User: The target is Protein yippee-like from Pentapetalae: MAEFGGNPFYSCRNCLNPLAFQDDLLSKTFKAVSGDAYMFQYAMNIVLGRREEKKLMTGVYTIANIYCGKCGQELGWHYLRAHDPKQKYKEGNFILEKLKMIKEQY

The starting antibody Fv, numbered sequentially along each chain, is: VH: EVQLVQSGAEVKKPGESLKISCKGSGYTFTKDYIGWVRQMPGKGLEWMGLIYLEDGYTEYSPSFQGQVTISADKSITTAYLQWSSLKASDTAMYYCARSNGLLGFAFSSWGQGTLVTVSS VL: DIVMTQTPLSSPVTLGQPASISCRSSQSLDSDDQGTYLSWLQQRPGQPPRLLIYEASKRASGVPDRFSGSGAGTDFTLKISRVEAEDVGVYYCMQSLRSPDTFGGGTKVEIK

Here is the predicted structure of the unmutated complex.
Amino acid sequence: MAEFGGNPFYSCRNCLNPLAFQDDLLSKTFKAVSGDAYMFQYAMNIVLGRREEKKLMTGVYTIANIYCGKCGQELGWHYLRAHDPKQKYKEGNFILEKLKMIKEQY
Amino acid sequence: EVQLVQSGAEVKKPGESLKISCKGSGYTFTKDYIGWVRQMPGKGLEWMGLIYLEDGYTEYSPSFQGQVTISADKSITTAYLQWSSLKASDTAMYYCARSNGLLGFAFSSWGQGTLVTVSS
Amino acid sequence: DIVMTQTPLSSPVTLGQPASISCRSSQSLDSDDQGTYLSWLQQRPGQPPRLLIYEASKRASGVPDRFSGSGAGTDFTLKISRVEAEDVGVYYCMQSLRSPDTFGGGTKVEIK
């Protein structure tokens, strides 16, 4: 796909599988153990793992880990449920770790 | 640009009911929170509560729980603050503001305020 | 409830000189998923509040770079590098980590 109509996008750093468009990027200020993480409203070409409970300082979440659909690289997590109602804006969004991605476009 | 436009100033007597409004424009998403903030004359800011426009979830400061009702009409992107029986101590400026989860729930946009005066 | 304490209560400043406002929270405002839940608001006389700083140090859109925020944990500072006449007003810190959200008591900046 020719850069998906010219829109910048992010690919798996390991295998270059396209993962998310820049137009779907909601925030660059999230954190993971590996460092900075980006929140997207949609991610493509991924596989979701098993449901897991994750306790953060902002509350308890049900998440699924995200794996690259091509190479299986663990990329981040998908928010399935935020148990604190104030955090519900996160539900349905995808966290992709910055170190696991490469931005495509020059 | 998100704009929040509030209903006009009100002059009321103790015991009367009141419902004031906060209408958003330039809004492209209903996945935001609208908070209500009171400022009594010459005083600081007090967080009253918020509403999540998507599903109507509300949260109140303990100081305002049972004193006011926060509600919304998602179809017209409007939040409401209402009293069933006003008191003279409700005299204040009332602001609505967008609580943006992507900015850590900072209040990113503010209405112009609605002055409510309650006197005999 | 998280208590937010601002100092000073009033900051008279000569035009063109710096101002510094302190905010202290009763609990850490840092998080393990989205930075620090501390913001700064400006309220000019007769106007609604305006967001200046979010996540302790990030300037909101349209805010001049003479405003800067710093700090982490429980101690935060807003600085105005060179105060201008339009900076007169009351400044509030606010935490949004734990419900209920709470404000500092405000710091009035005025020209002497």

Every structure and binding outcome here is predicted rather than measured.

VH Leu103 has no steady target contact. Does leucine 103 to tyrosine make this a better binder?

Reply: No, a far worse one by prediction. The variant cannot be placed confidently on the target, and the contacts don't explain why.

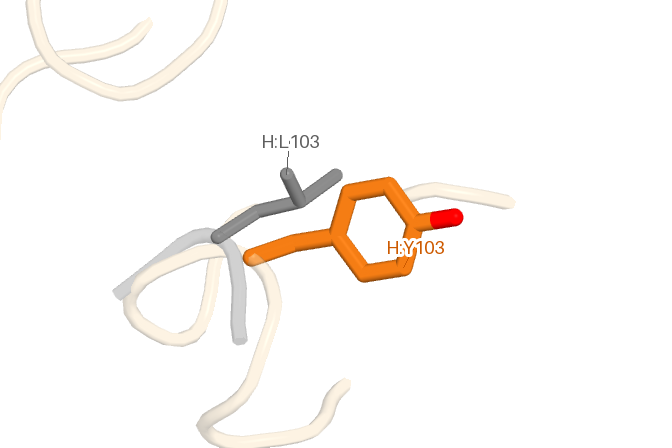
VH leucine 103 to tyrosine, old side chain gray and new orange, with no target residue (blue in other close-ups) near enough to draw. Only one of the repeated predictions is pictured each time, with dashes for its possible hydrogen bonds; some don't hold up in repeat predictions, and the text doesn't count them.

User: The backbone of VH Gly101 hydrogen-bonds to target Tyr89. Is the glycine 101 to phenylalanine variant stronger or weaker than the parent?

Reply: Much weaker, as modelled, with no reliable binding pose. A bulky ring probably cannot fit where the backbone approaches the target so closely.

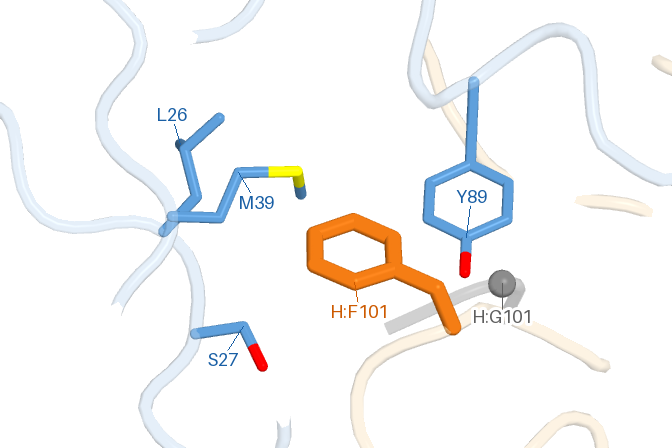
VH glycine 101 to phenylalanine, with target Leu26, Ser27, Met39 and Tyr89.

User: VH Asp55 forms a salt bridge with target Lys88. VL Asp33 pairs with target Lys90 and contacts Lys31, Leu56 and Thr58, while VL Gly35 grazes target Thr29 and Lys31. If I introduce VH aspartate 55 to glutamine, VL aspartate 33 to threonine and VL glycine 35 to histidine, does binding go down?

Reply: Yes, predicted binding drops sharply, and no dependable complex emerges. Removing two partners for target lysines is a plausible cause, but no single edit can be blamed.

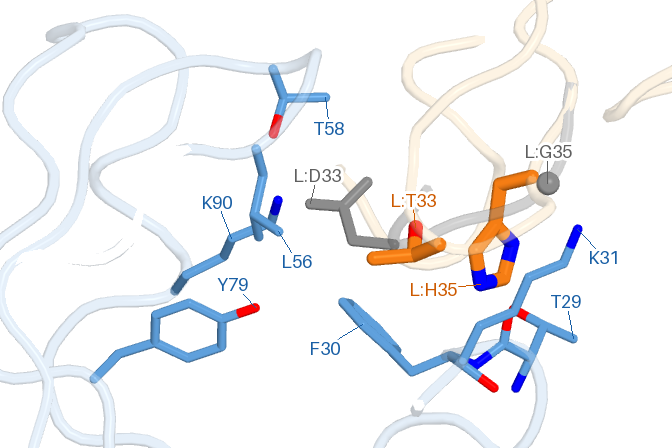
VL aspartate 33 to threonine and glycine 35 to histidine, overlaid on the parent's pose, with target Thr29, Lys31, Thr58 and Lys90.

User: Is VL glycine 35 to glutamate, at that glancing contact with target Thr29 and Lys31, a neutral edit?

Reply: No, it is predicted to be highly beneficial, and this variant becomes the parent. VL Glu35 rests against target Thr29, and their backbones hydrogen-bond. VL Ser31 also gains contacts with target Lys31 and Met57. Replacing flexible glycine may steady the loop, apparently outweighing the like charge of nearby target Asp36 and contacts lost by VL Gln34, Tyr37 and Ser96.

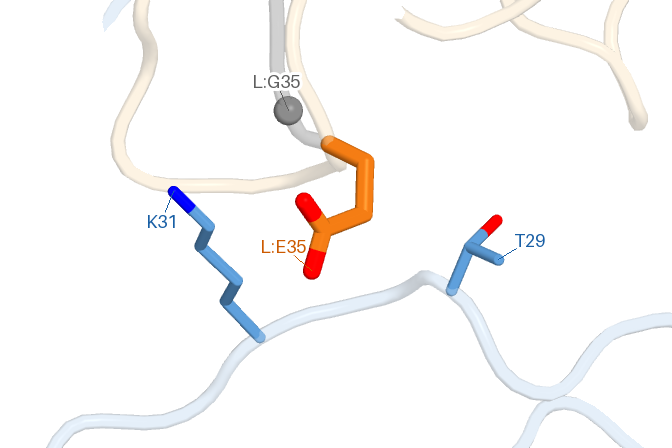
VL glycine 35 to glutamate, with target Thr29 and Lys31.

User: VH Leu50 only brushes target Lys86. Will leucine 50 to glutamate let the binder engage more strongly?

Reply: No, far less strongly, by prediction. VH Glu50 gains a salt bridge to target Lys86, but VH Tyr33, VL Ser31 and VL Asp33 each lose packing. The charge pair may not repay that disturbance.

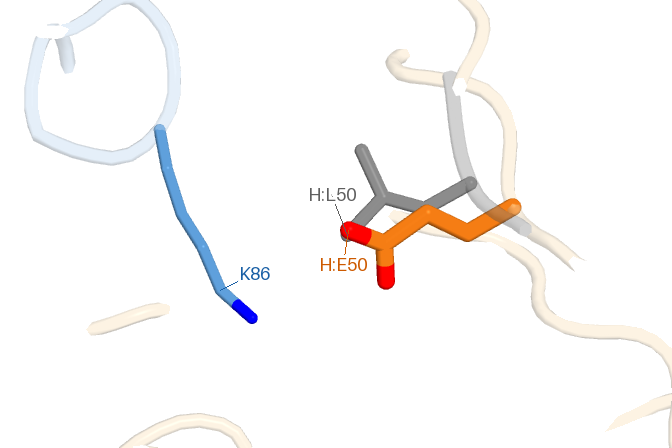
VH leucine 50 to glutamate, with target Lys86.

User: In VL, Tyr37 skims target Thr58, Glu55 touches and hydrogen-bonds to target Thr29, and Arg98 bonds to target Met57's backbone. Compared with the parent, does the version with tyrosine 37 to phenylalanine, glutamate 55 to leucine and arginine 98 to lysine have improved binding?

Reply: Yes, computed binding improves, and all three carry forward. VL Phe37 still skims target Thr58, VL Lys98 has no steady contact, and VL Leu55 and Gln34 both lie against target Thr29. VL Glu35 is also no longer close to target Asp36. Reduced repulsion may help, though the edits' shares cannot be separated.

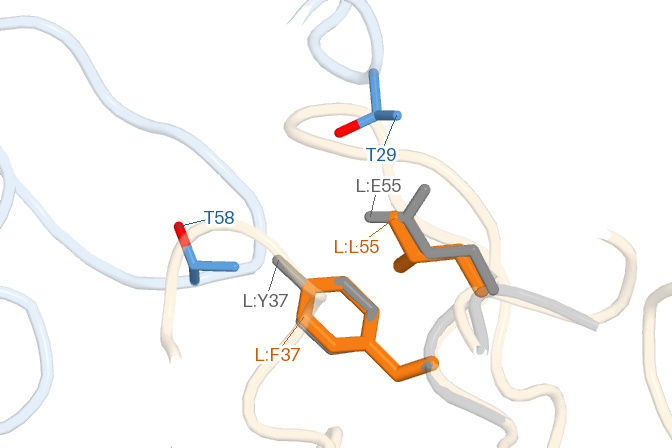
VL glutamate 55 to leucine and tyrosine 37 to phenylalanine, with target Thr29 and Thr58.

User: VL Ser31 makes a backbone hydrogen bond to target Lys31 and touches Met57. Does serine 31 to leucine make a better binder?

Reply: No, a much worse one is predicted. Leucine meets target Met57 and Thr58, but the backbone bond disappears, along with contacts elsewhere. The larger side chain probably displaces the loop.

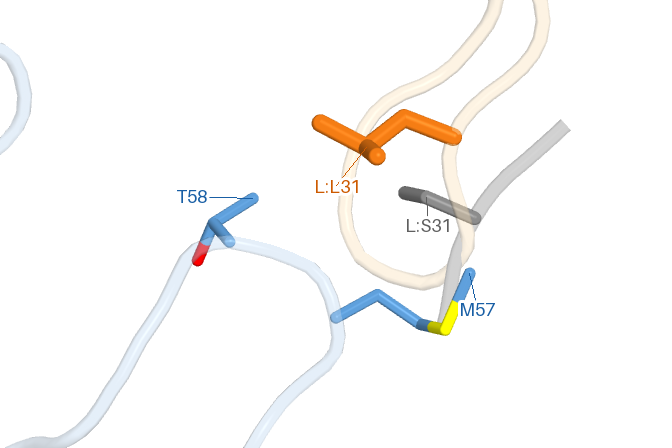
VL serine 31 to leucine, with target Met57 and Thr58.

User: VL Glu35 holds target Thr29 through packing and a backbone bond. Is the glutamate 35 to glycine variant stronger or weaker than the parent?

Reply: Far weaker, as modelled. Glycine only grazes target Thr29 and Lys31, and VL Ser31 and Gln34 lose packing, consistent with glutamate organizing this loop.

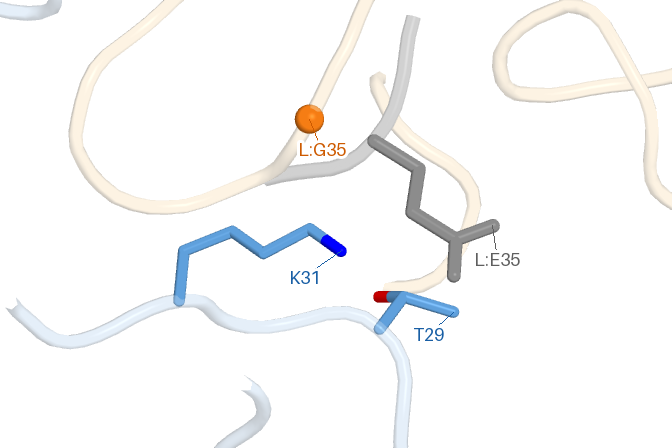
VL glutamate 35 to glycine, with target Thr29 and Lys31.

User: VH Asp32 has no stable contact, VH Leu102 nestles against target Leu26, Phe30 and Tyr89, and VL Gln34 contacts target Thr29 and Phe30. If I introduce VH aspartate 32 to serine, VH leucine 102 to proline and VL glutamine 34 to glycine, does binding go down?

Reply: Yes, it is expected to fall steeply, and the pose becomes uncertain. Lost hydrophobic packing and altered loop shapes could both contribute, but the edits are not isolated.

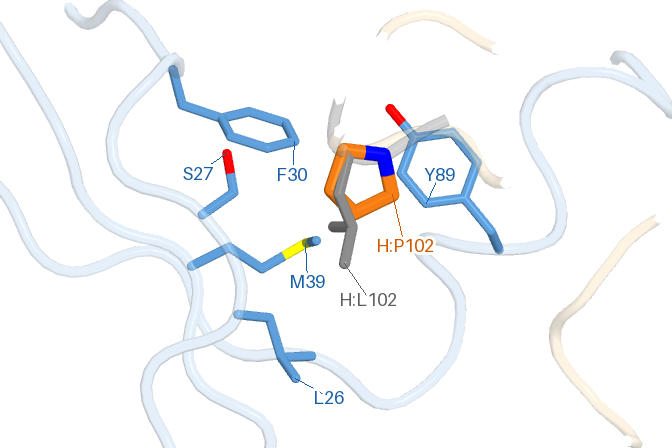
VH leucine 102 to proline, with target Leu26, Phe30 and Tyr89.

User: VL Lys58 makes only marginal contact with target Thr29. Is lysine 58 to asparagine neutral for binding?

Reply: No, it is predicted to be beneficial, and it joins the parent. Asparagine touches target Thr29 just as lightly, so the contacts leave the gain unexplained.

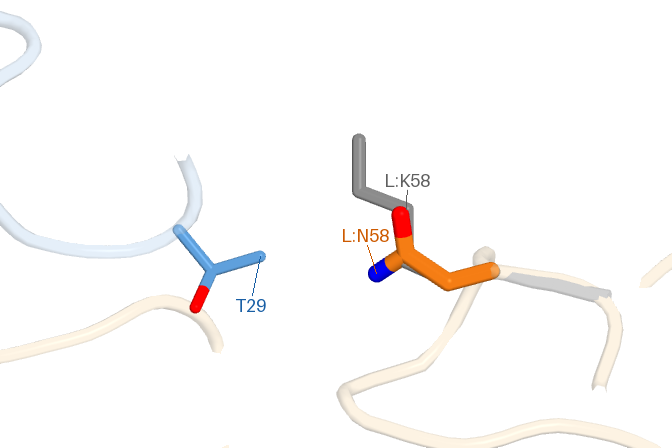
VL lysine 58 to asparagine, with target Thr29.

User: In VL, Gln34 contacts target Thr29 and Phe30, Glu35 bonds to target Thr29, and Phe37 brushes target Thr58. Will glutamine 34 to glutamate, glutamate 35 to glycine and phenylalanine 37 to leucine strengthen engagement?

Reply: No, modelled engagement is much weaker. VL Glu34 gains a salt bridge to target Lys90 and a hydrogen bond to Tyr89, but both bonds to target Thr29 vanish, VL Ser31 loses its hold, and VL Leu37 makes no steady contact. Glycine is a likely contributor, given its earlier effect alone.

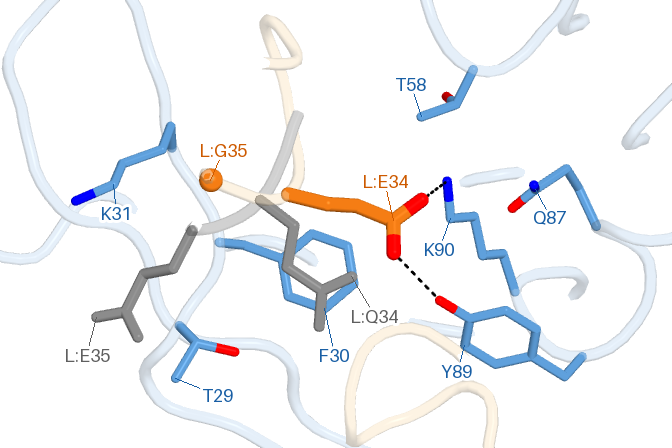
VL glutamine 34 to glutamate and glutamate 35 to glycine, with target Thr29, Phe30, Tyr89 and Lys90.

User: VL Ser96 scarcely reaches target Lys86. Compared with the parent, does serine 96 to aspartate improve binding?

Reply: No, predicted binding declines greatly. Aspartate forms no salt bridge with that lysine, while VH Leu102 loses target Phe30 and VL Ser31 loses target Met57. The damage may be indirect.

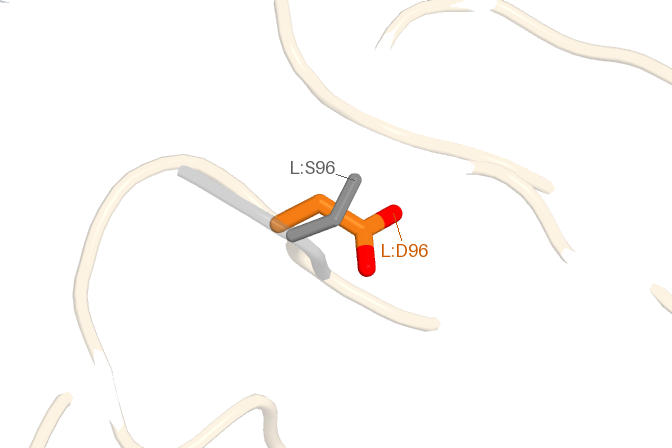
VL serine 96 to aspartate, with no target residue near enough to draw.

User: VH Tyr33 hydrogen-bonds to the backbone of target Pro85 and Lys86 and leans on that lysine. Does tyrosine 33 to threonine make a better binder?

Reply: No, a far worse one by prediction. Threonine keeps no steady target contact. It has a hydroxyl too, but is presumably too short to deliver it.

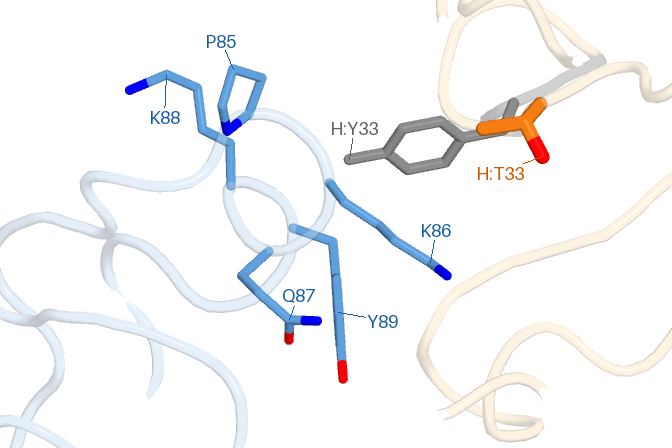
VH tyrosine 33 to threonine, with target Pro85 through Tyr89.

User: VL Ser31 still bonds to target Lys31 and touches Met57. Is the serine 31 to tyrosine variant stronger or weaker than the parent?

Reply: Much weaker, as computed, with no trustworthy pose. As with leucine, the position seems to lack room for a large side chain.

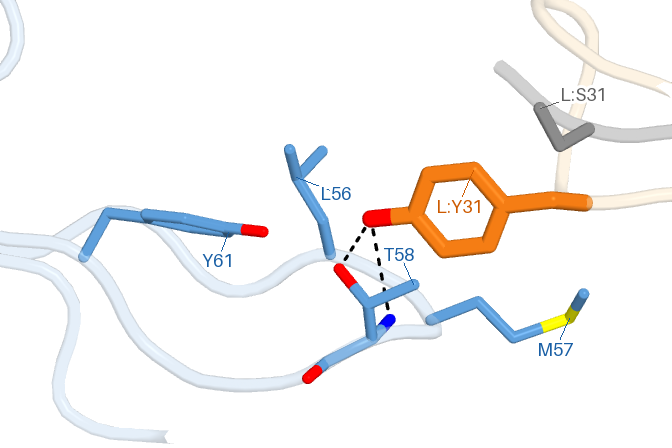
VL serine 31 to tyrosine, with target Leu56, Met57, Thr58 and Tyr61.

User: VL Glu35 retains its packing and backbone bond with target Thr29. If I introduce glutamate 35 to glycine in this parent, does binding go down?

Reply: Yes, predicted binding drops sharply. Glycine merely brushes target Thr29 and Lys31, and VL Ser31 loses both its contacts, again suggesting a loosened loop.

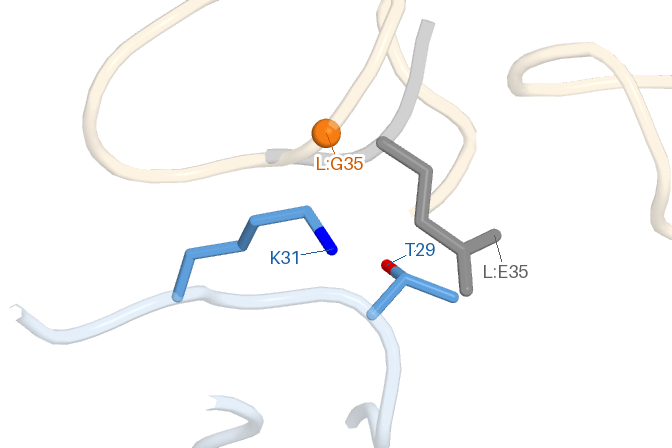
VL glutamate 35 to glycine, with target Thr29 and Lys31.

User: Which design is best overall?

Reply: The one carrying VL glycine 35 to glutamate, tyrosine 37 to phenylalanine, glutamate 55 to leucine, lysine 58 to asparagine and arginine 98 to lysine, with VH unchanged. Its interface is confidently modelled, and it is predicted to bind far better than the start.

Its sequence is: VH: EVQLVQSGAEVKKPGESLKISCKGSGYTFTKDYIGWVRQMPGKGLEWMGLIYLEDGYTEYSPSFQGQVTISADKSITTAYLQWSSLKASDTAMYYCARSNGLLGFAFSSWGQGTLVTVSS VL: DIVMTQTPLSSPVTLGQPASISCRSSQSLDSDDQETFLSWLQQRPGQPPRLLIYLASNRASGVPDRFSGSGAGTDFTLKISRVEAEDVGVYYCMQSLKSPDTFGGGTKVEIK

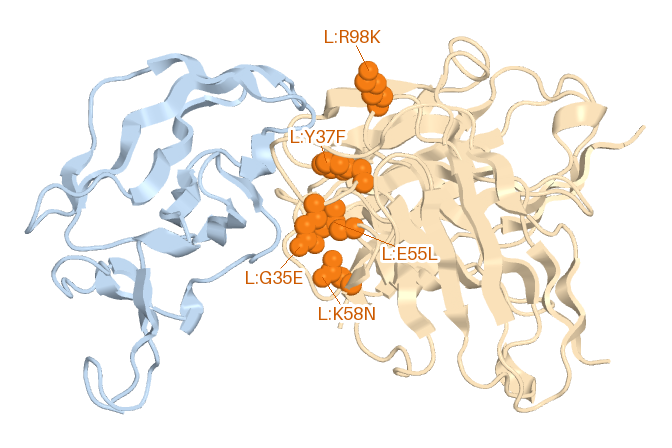
The whole final complex, target pale blue and binder pale orange, with side chains that differ from the start as orange spheres.

User: What does this target want from a binder?

Reply: The predictions favor a VL loop fitted against target Thr29 to Lys31 and Leu56 to Thr58, with small Ser31, polar Gln34 and glutamate rather than glycine at 35. VL Asn58 is preferred to lysine, while VL Phe37, Leu55 and Lys98 are supported only as a group.

In VH, they favor Tyr33 for its reach to the target backbone, tiny Gly101 beside target Tyr89, and leucine over tyrosine at 103. The best design also keeps hydrophobic VH Leu102 and Phe105 against target Tyr89, and acidic VH Asp55, VL Asp33 and VL Asp101 opposite target Lys88, Lys90 and Lys86, respectively.

They disfavor bulk at VL 31 or VH 101, shortening VH Tyr33, and extra acids at VH 50 or VL 96. In these variants, a new salt bridge does not rescue predicted binding when existing packing or backbone bonds are lost.